Swapping side chains on a minibinder for an Aha1-like domain

The surface this binder covers is mostly beta strand, with a few adjoining loops, and it mixes small and hydrophobic side chains with polar and charged ones. It belongs to an Activator of Hsp90 ATPase homologue 1/2-like C-terminal domain-containing protein. The binder has 90 residues and meets the target mainly through its third and fourth helices.

Target sequence: MSKPEFVYVTYIATTPEKLWEALTSNEFAKRYWFGTELHSDWRVGSPFALVTDGITTDVGQILESDPPRRLSYTFQHVLKDEFRNEQPTKVVFAIEQHGNSVKLTLTHERFEGAGRLLDAVSNGWPAILSGLKSLLETGTALAIPRSALGKGG

Starting binder: MELFTPEEIEALRRAARRVKVLRDPNGKPVSADEFIELLKNAKPNSADFMYLVAALWIDPEKAPGLDENDPDVKEAKRILREKALKLRAQ

The two are predicted to dock like this:
Amino acid sequence: MSKPEFVYVTYIATTPEKLWEALTSNEFAKRYWFGTELHSDWRVGSPFALVTDGITTDVGQILESDPPRRLSYTFQHVLKDEFRNEQPTKVVFAIEQHGNSVKLTLTHERFEGAGRLLDAVSNGWPAILSGLKSLLETGTALAIPRSALGKGG
Amino acid sequence: MELFTPEEIEALRRAARRVKVLRDPNGKPVSADEFIELLKNAKPNSADFMYLVAALWIDPEKAPGLDENDPDVKEAKRILREKALKLRAQ
Repeated sequence: MSKPEFVYVTYIATTPEKLWEALTSNEFAKRYWFGTELHSDWRVGSPFALVTDGITTDVGQILESDPPRRLSYTFQHVLKDEFRNEQPTKVVFAIEQHGNSVKLTLTHERFEGAGRLLDAVSNGWPAILSGLKSLLETGTALAIPRSALGKGG
Repeated sequence: MELFTPEEIEALRRAARRVKVLRDPNGKPVSADEFIELLKNAKPNSADFMYLVAALWIDPEKAPGLDENDPDVKEAKRILREKALKLRAQ
């Protein structure tokens, strides 16, 4: 029996190493993740945190870190809102070189069921990852209002 | 069963004193002592607990000038990694 998941696949004109850097760099994330900072040493077992405007919004633990091919971590919202009591989920980034492009596959899984949290990430990830692609290909991310992303990302 | 021993709590307290700004789960600035009391009293695996563990993770970017080889920093990171792995294994 399968639990609901969200899958997003895109091809980016970049290298696996540059994509890895963008996925693990606080400075890159602030640009494509709409001001969000990523804080971790990216070692298996280590915590990580998403921080926006000095406020920690989401936390997790690194499950896999195999640069430049695969990164996965648990993901749990910690703000006091409708998502705080949701069980931790899992985010997986898989990176595959395809000629002069890189295939990025994002899988967000382990949702208890179809619900508001799954809906929220299904709206958030495309905006974030489209901005990442734009940043890596053109040097400029996307200007998407936070209101279009939904609360908590 | 307590997740942290008294010795581990004191090690985390020493490291917490090096963090420039600590915040409770509501975003309110708190002292290192207040932060450690919140951590001690939080239910393991709760959202508050997970926030407090992650927020205490000492990262050079969050504590400018912090020496990564500082014994208090190294010990805190060791403790936090060990406990995070233990909780994940449940």

All structures here are computed, as is every verdict on whether binding rises, falls or holds; nothing is measured. Each variant makes one swap in the parent, meaning the best design so far, and is compared with it.

What does W57L do? The binder's Trp57, on helix 3, rests against the target's Ser46 and Pro47.

Result: Predicted binding is weaker, and the variant has no reliable placement on the target. Proline rings often stack well against aromatic faces, and leucine probably cannot replace that broad, flat contact. Trp57 stays.

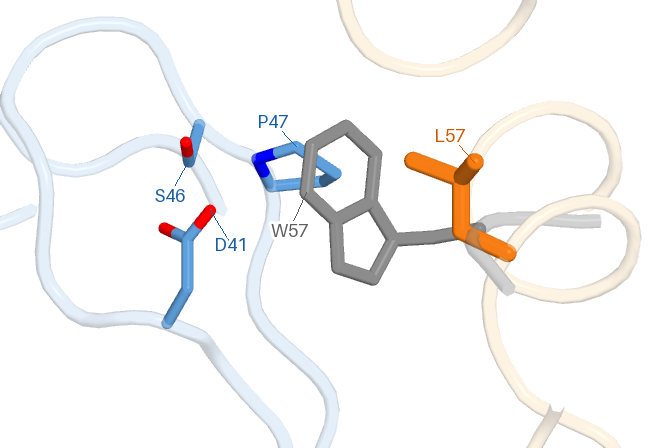
W57L beside target Asp41, Ser46 and Pro47, with the old side chain gray, the new one orange and the target's residues blue. The close-ups each come from a single predicted structure, whose polar contacts are dashed; some don't hold up in repeat predictions, and the text doesn't count them.

How does M50Y fare? The binder's Met50, also on helix 3, only grazes target Val59 and Gln76.

Result: The swap is expected to hurt, and no convincing complex emerges. Methionine is slim and flexible, so a rigid ring may be hard to fit in its place. The parent is unchanged.

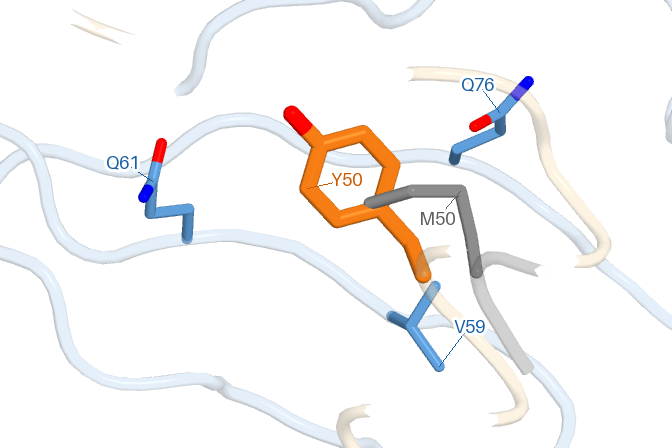
M50Y with target Val59, Gln61 and Gln76.

What happens with A47W? The binder's Ala47, on helix 3, lies against target Arg84.

Result: Binding is predicted to weaken, with the binder's position left uncertain. Tryptophan can pair well with arginine, but there may be too little room where a methyl group already reaches the target. Ala47 remains.

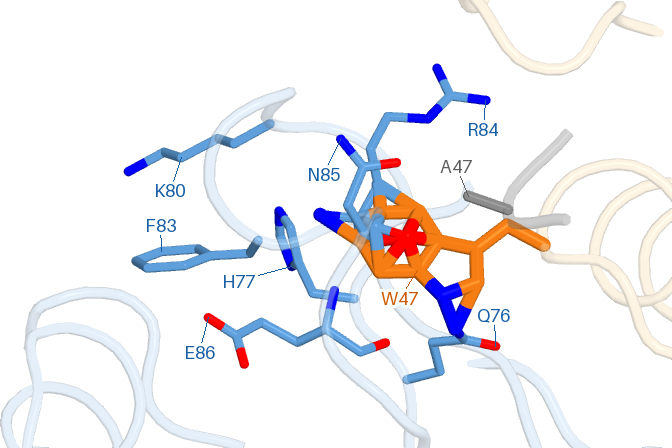
A47W among target residues including Gln76, Lys80, Arg84 and Glu86.

What is the effect of N26D? Asn26, in a binder loop, touches target Lys80 and hydrogen bonds to it.

Result: Predicted binding is about the same, so the parent stands. Asp26 forms a salt bridge with the lysine. Elsewhere, binder Leu85 gains contact with target Val44, while binder Arg81 loses its hydrogen bond to target Ser46. A charged group pays more to shed water, which may cancel the benefit of the ion pair.

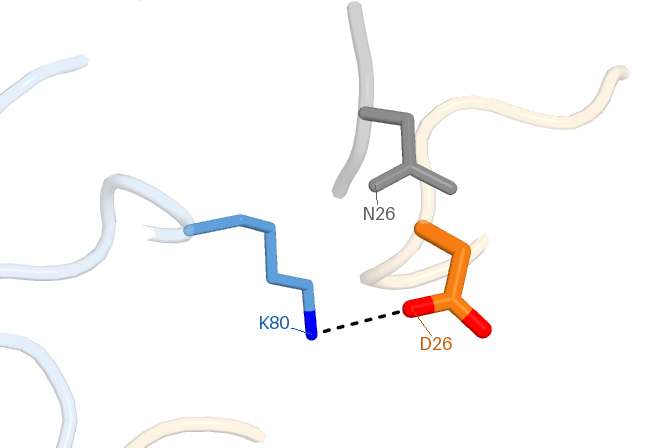
N26D next to target Lys80.

What about W57N? This puts a small polar amide where the binder's tryptophan meets target Ser46 and Pro47.

Result: Predicted binding is weaker, without a dependable docked structure. Neither a smaller hydrophobic residue nor a polar one replaces Trp57, which suggests that the large ring itself matters. The tryptophan is kept.

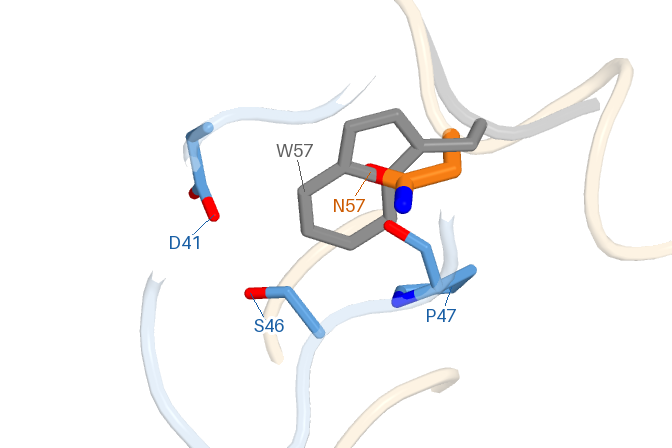
W57N laid onto the parent's pose, with target Asp41, Ser46 and Pro47.

What does A84L do? The binder's Ala84, on helix 4, makes a backbone hydrogen bond to target Gln61.

Result: Predicted binding is stronger, and this variant becomes the parent. Leu84 keeps the hydrogen bond and reaches target Pro47, probably covering hydrophobic surface that alanine leaves open. Binder Arg81 also settles against target Gly45. The gain comes despite the loss of Arg81's hydrogen bond to target Ser46, and of packing by binder Asn26 and Arg88 against target Lys80 and Gln61, respectively.

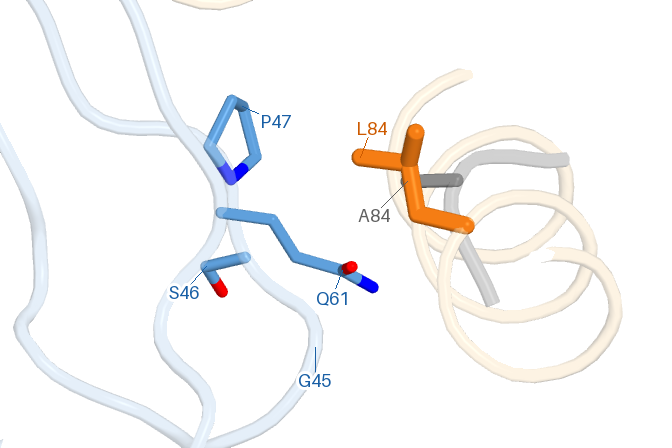
A84L with target Gly45, Ser46, Pro47 and Gln61.

How does Y51H compare? The binder's Tyr51, on helix 3, lies across target Thr56 and Val78.

Result: This swap is expected to hurt and is set aside. His51 touches the same residues, so a change of partners is not the explanation. Its smaller, more polar ring may cover their methyl groups less well.

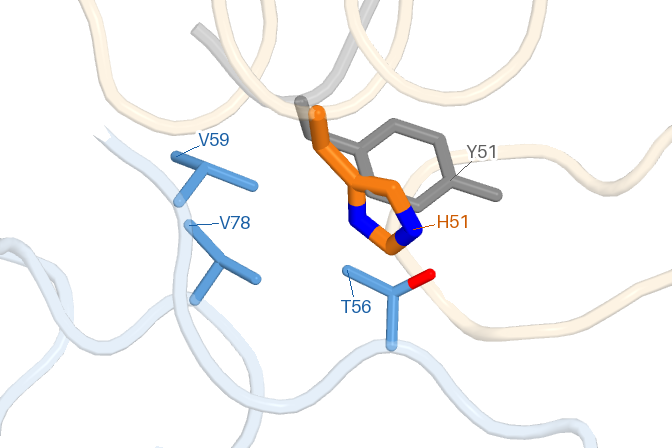
Y51H with target Thr56, Val59 and Val78.

What comes of N45Q? Asn45, in a binder loop, just brushes target Gln76.

Result: Predicted binding holds about level, and the parent stays. Gln45 makes the same faint contact. The amide seems peripheral enough that an extra carbon matters little.

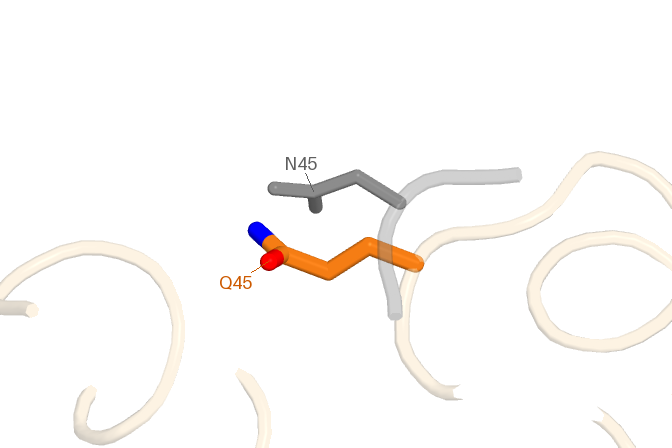
N45Q, with no target residue close enough to be drawn.

What happens with R81A? The binder's Arg81, on helix 4, contacts target Gly45 and hydrogen bonds to the backbone of target Val44, while sitting near the like charge of target Arg43.

Result: Predicted binding is weaker, so Arg81 is retained. Ala81 removes the charge pairing but loses the hydrogen bond and hardly reaches Gly45. Those interactions apparently outweigh any repulsion between the arginines.

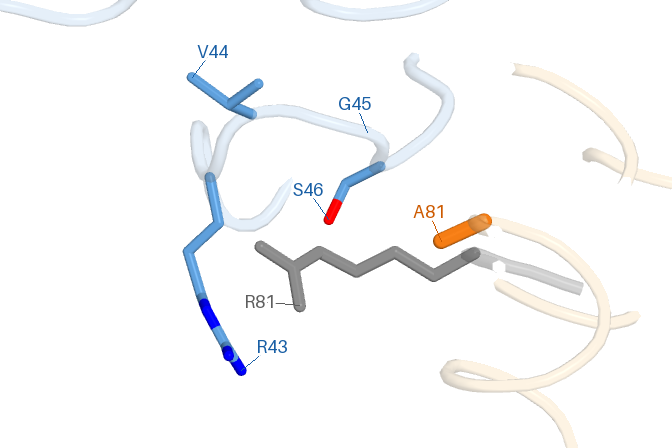
R81A with target Arg43, Val44, Gly45 and Ser46.

What is the effect of M50F? In the current parent, binder Met50 sits against target Val59.

Result: The swap is expected to hurt and is dropped. Phe50 still contacts Val59, and binder Ala47 gains contact with target Gln76, so no lost partner accounts for it. Since tyrosine also fares worse, the site probably prefers a flexible chain to an aromatic ring, with or without a hydroxyl.

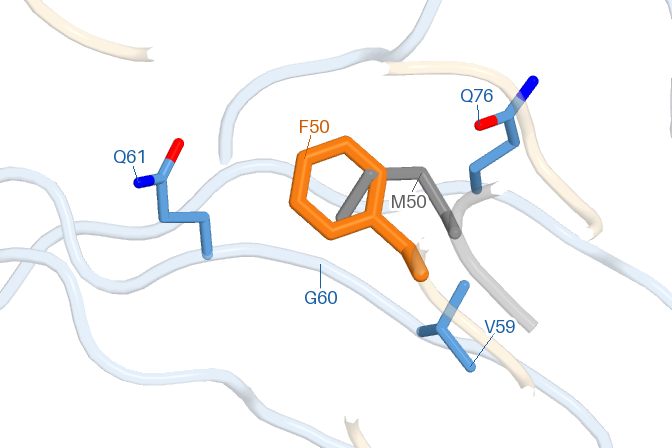
M50F with target Val59, Gly60, Gln61 and Gln76.

How does A54S fare? The binder's Ala54, on helix 3, also leans on target Val59.

Result: Predicted binding is essentially unchanged, and alanine stays. Ser54 has only light contact with target Pro47, Phe48, Ala49 and Val59. Serine is close to alanine in size, which may be why its hydroxyl is tolerated.

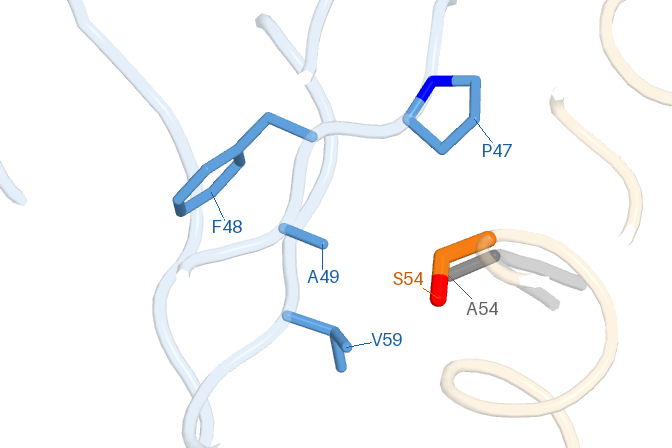
A54S with target Pro47, Phe48, Ala49 and Val59.

What about Y51K? A flexible, positive side chain replaces the binder ring that covers target Thr56 and Val78.

Result: Predicted binding is much weaker, and the variant finds no trustworthy pose. Lysine lacks a flat face for this patch, and its charge may sit poorly near target Arg84. Tyr51 remains.

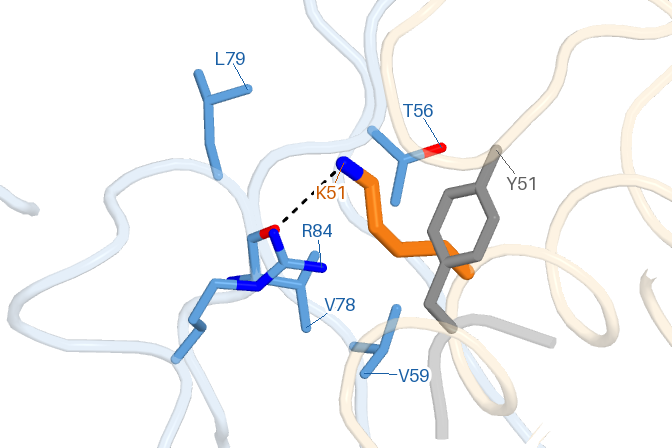
Y51K with target Thr56, Val59, Val78, Leu79 and Arg84.

What does I58V do? The binder's Ile58, on helix 3, contacts target His39, Phe48 and Ala49.

Result: The swap is expected to help, giving a new parent that carries Leu84 and Val58. Valine keeps His39 and trades Phe48 and Ala49 for target Val51. Elsewhere, binder Asp48 gains a salt bridge to target Lys80. Removing a carbon may let the helix seat more comfortably against the strands.

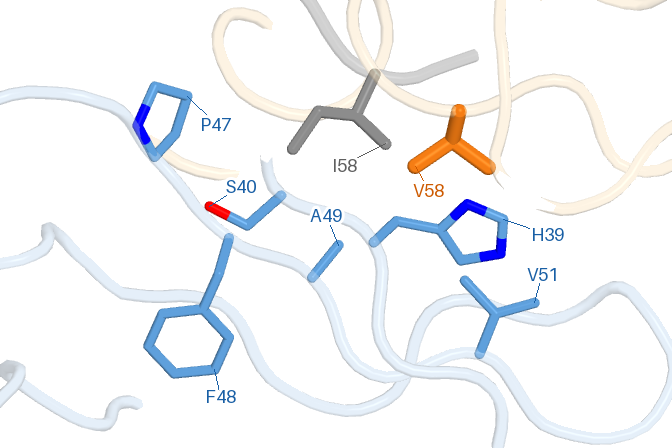
I58V with target residues including His39, Phe48, Ala49 and Val51.

What happens with L84A in this parent? The swap restores the starting residue where binder Leu84 touches target Pro47 and makes a backbone hydrogen bond to target Gln61.

Result: Predicted binding is far weaker, so leucine stays. Ala84 keeps the hydrogen bond and rests against Gln61, but no longer reaches Pro47. The salt bridge from binder Asp48 to target Lys80 disappears too. This supports the idea that leucine's reach helps seat the binder.

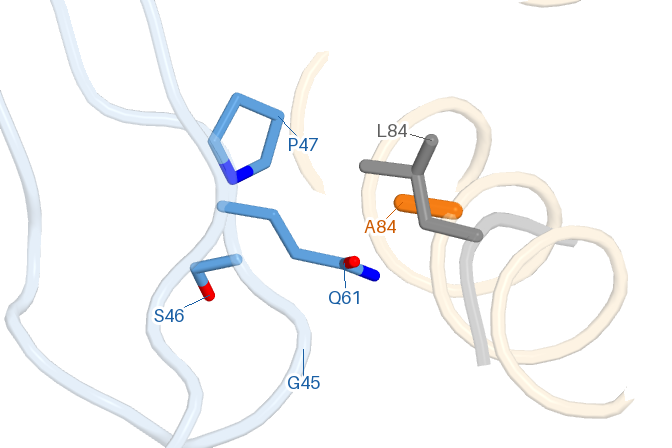
L84A with target Gly45, Ser46, Pro47 and Gln61.

How does L84I compare? An isomer takes the place of the binder's leucine, which meets target Pro47 and hydrogen bonds through its backbone to target Gln61.

Result: Predicted binding is again much weaker, and Leu84 is kept. Ile84 touches both residues and preserves the hydrogen bond, yet the bridge from binder Asp48 to target Lys80 is lost. Reaching Pro47 is therefore not enough. Isoleucine branches closer to the backbone, and that shape may shift how the helix sits.

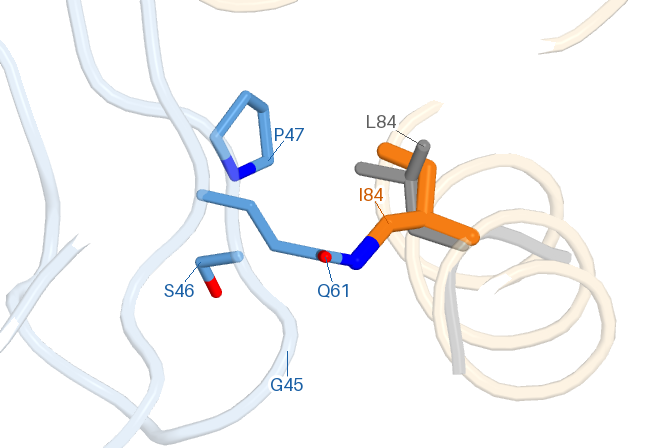
L84I with target Gly45, Ser46, Pro47 and Gln61.

What comes of L66F? Leu66 lies in a binder loop and has no persistent contact with the target.

Result: Predicted binding is stronger, and Phe66 joins the parent. It has no lasting target contact either, but binder Asn26 regains its packing against target Lys80, and binder Ala47 makes a backbone hydrogen bond to target Glu86. The effect is presumably indirect, perhaps through packing within the binder.

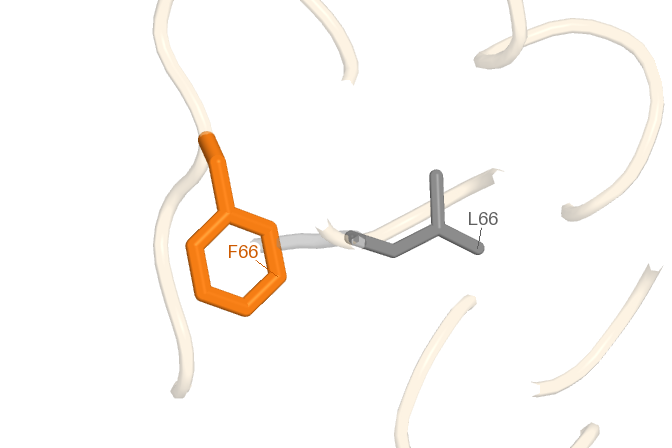
L66F, with the old binder laid onto the new pose and no target residue close enough to be drawn.

What is the effect of D59G? The binder's Asp59, on helix 3, has no regular partner on the target.

Result: The swap is expected to help and is carried forward. Gly59 also stays clear of the target, so contacts do not explain the gain. Glycine usually destabilizes a helix, but removing the charge or freeing the backbone may suit this spot.

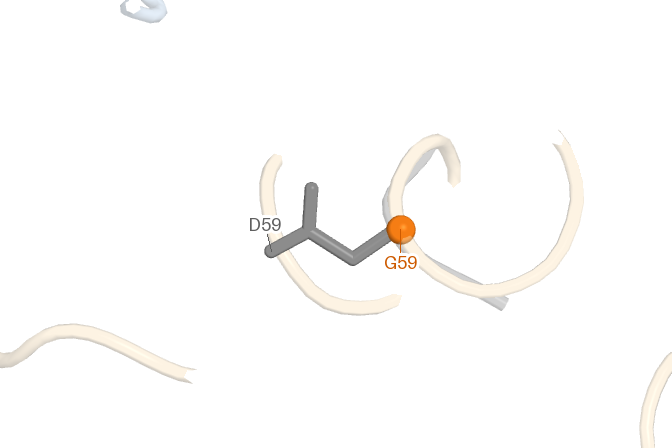
D59G, with no target residue close enough to be drawn.

How does Y51R fare? Arginine, with its flat, charged tip, replaces the binder tyrosine over target Thr56 and Val78.

Result: Predicted binding is weaker, and the parent stands. Arg51 keeps Val78, loses Thr56 and brings its charge close to target Arg84. Binder Asn26 loses its packing against target Lys80, and binder Ala47 loses both its contact with Val78 and its backbone hydrogen bond to target Glu86. Taken with histidine and lysine, this suggests the patch prefers a large, neutral ring.

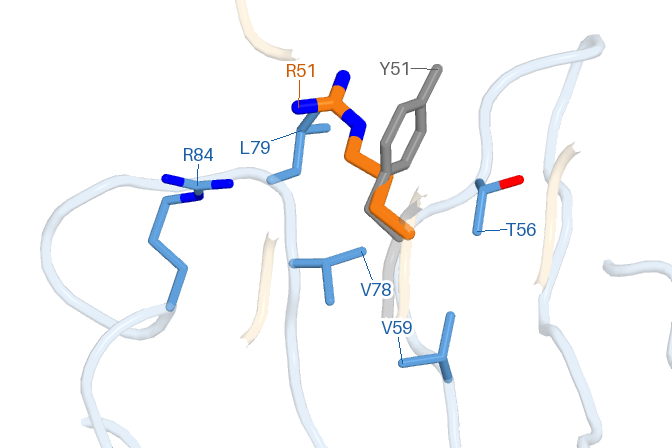
Y51R with target Thr56, Val59, Val78, Leu79 and Arg84.

The best design overall carries I58V, D59G, L66F and A84L. Its predicted binding is much stronger than that of the starting binder, and its interface is modelled with confidence.

Final binder: MELFTPEEIEALRRAARRVKVLRDPNGKPVSADEFIELLKNAKPNSADFMYLVAALWVGPEKAPGFDENDPDVKEAKRILREKLLKLRAQ

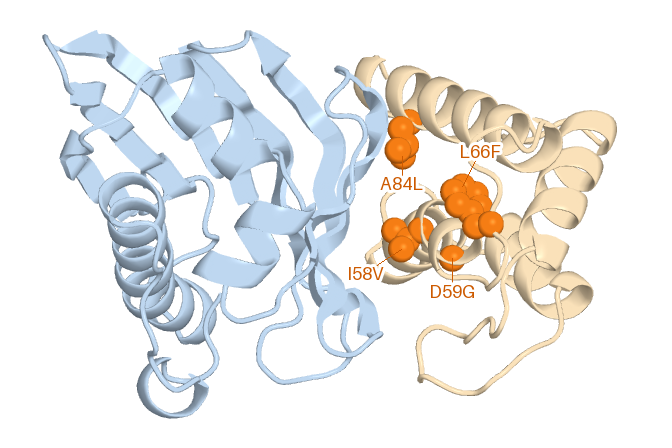
The final complex, with the target pale blue, the binder pale orange and the side chains that differ from the start as orange spheres.

What does this target want from a binder? The predictions favor close hydrophobic cover of the target's Pro47, supplied by tryptophan at binder position 57 and leucine at 84. They favor tyrosine at binder position 51 over target Thr56 and Val78, and valine rather than isoleucine at 58 against target His39. Target Val59 is well served by the binder's flexible Met50 and a small residue at 54, either alanine or serine. Binder position 47 does better with alanine than tryptophan, and Arg81 is worth keeping for its hydrogen bond to the backbone of target Val44. Away from the interface, the binder's Gly59 and Phe66 are favored for less clear reasons.

Polar contacts complete the final model, although these binder residues are untested by swaps: Asp48 forms salt bridges with target Lys80 and Arg84, Lys62 pairs with target Glu37, Glu61 hydrogen bonds to target His39, and Arg88 bonds to target Gln61 and the backbone of target Ile62.

On the binder, the predictions argue against shrinking Trp57 or Arg81, putting bulky rings at 47 or 50, placing histidine or a positive charge at 51, and using alanine or isoleucine at 84.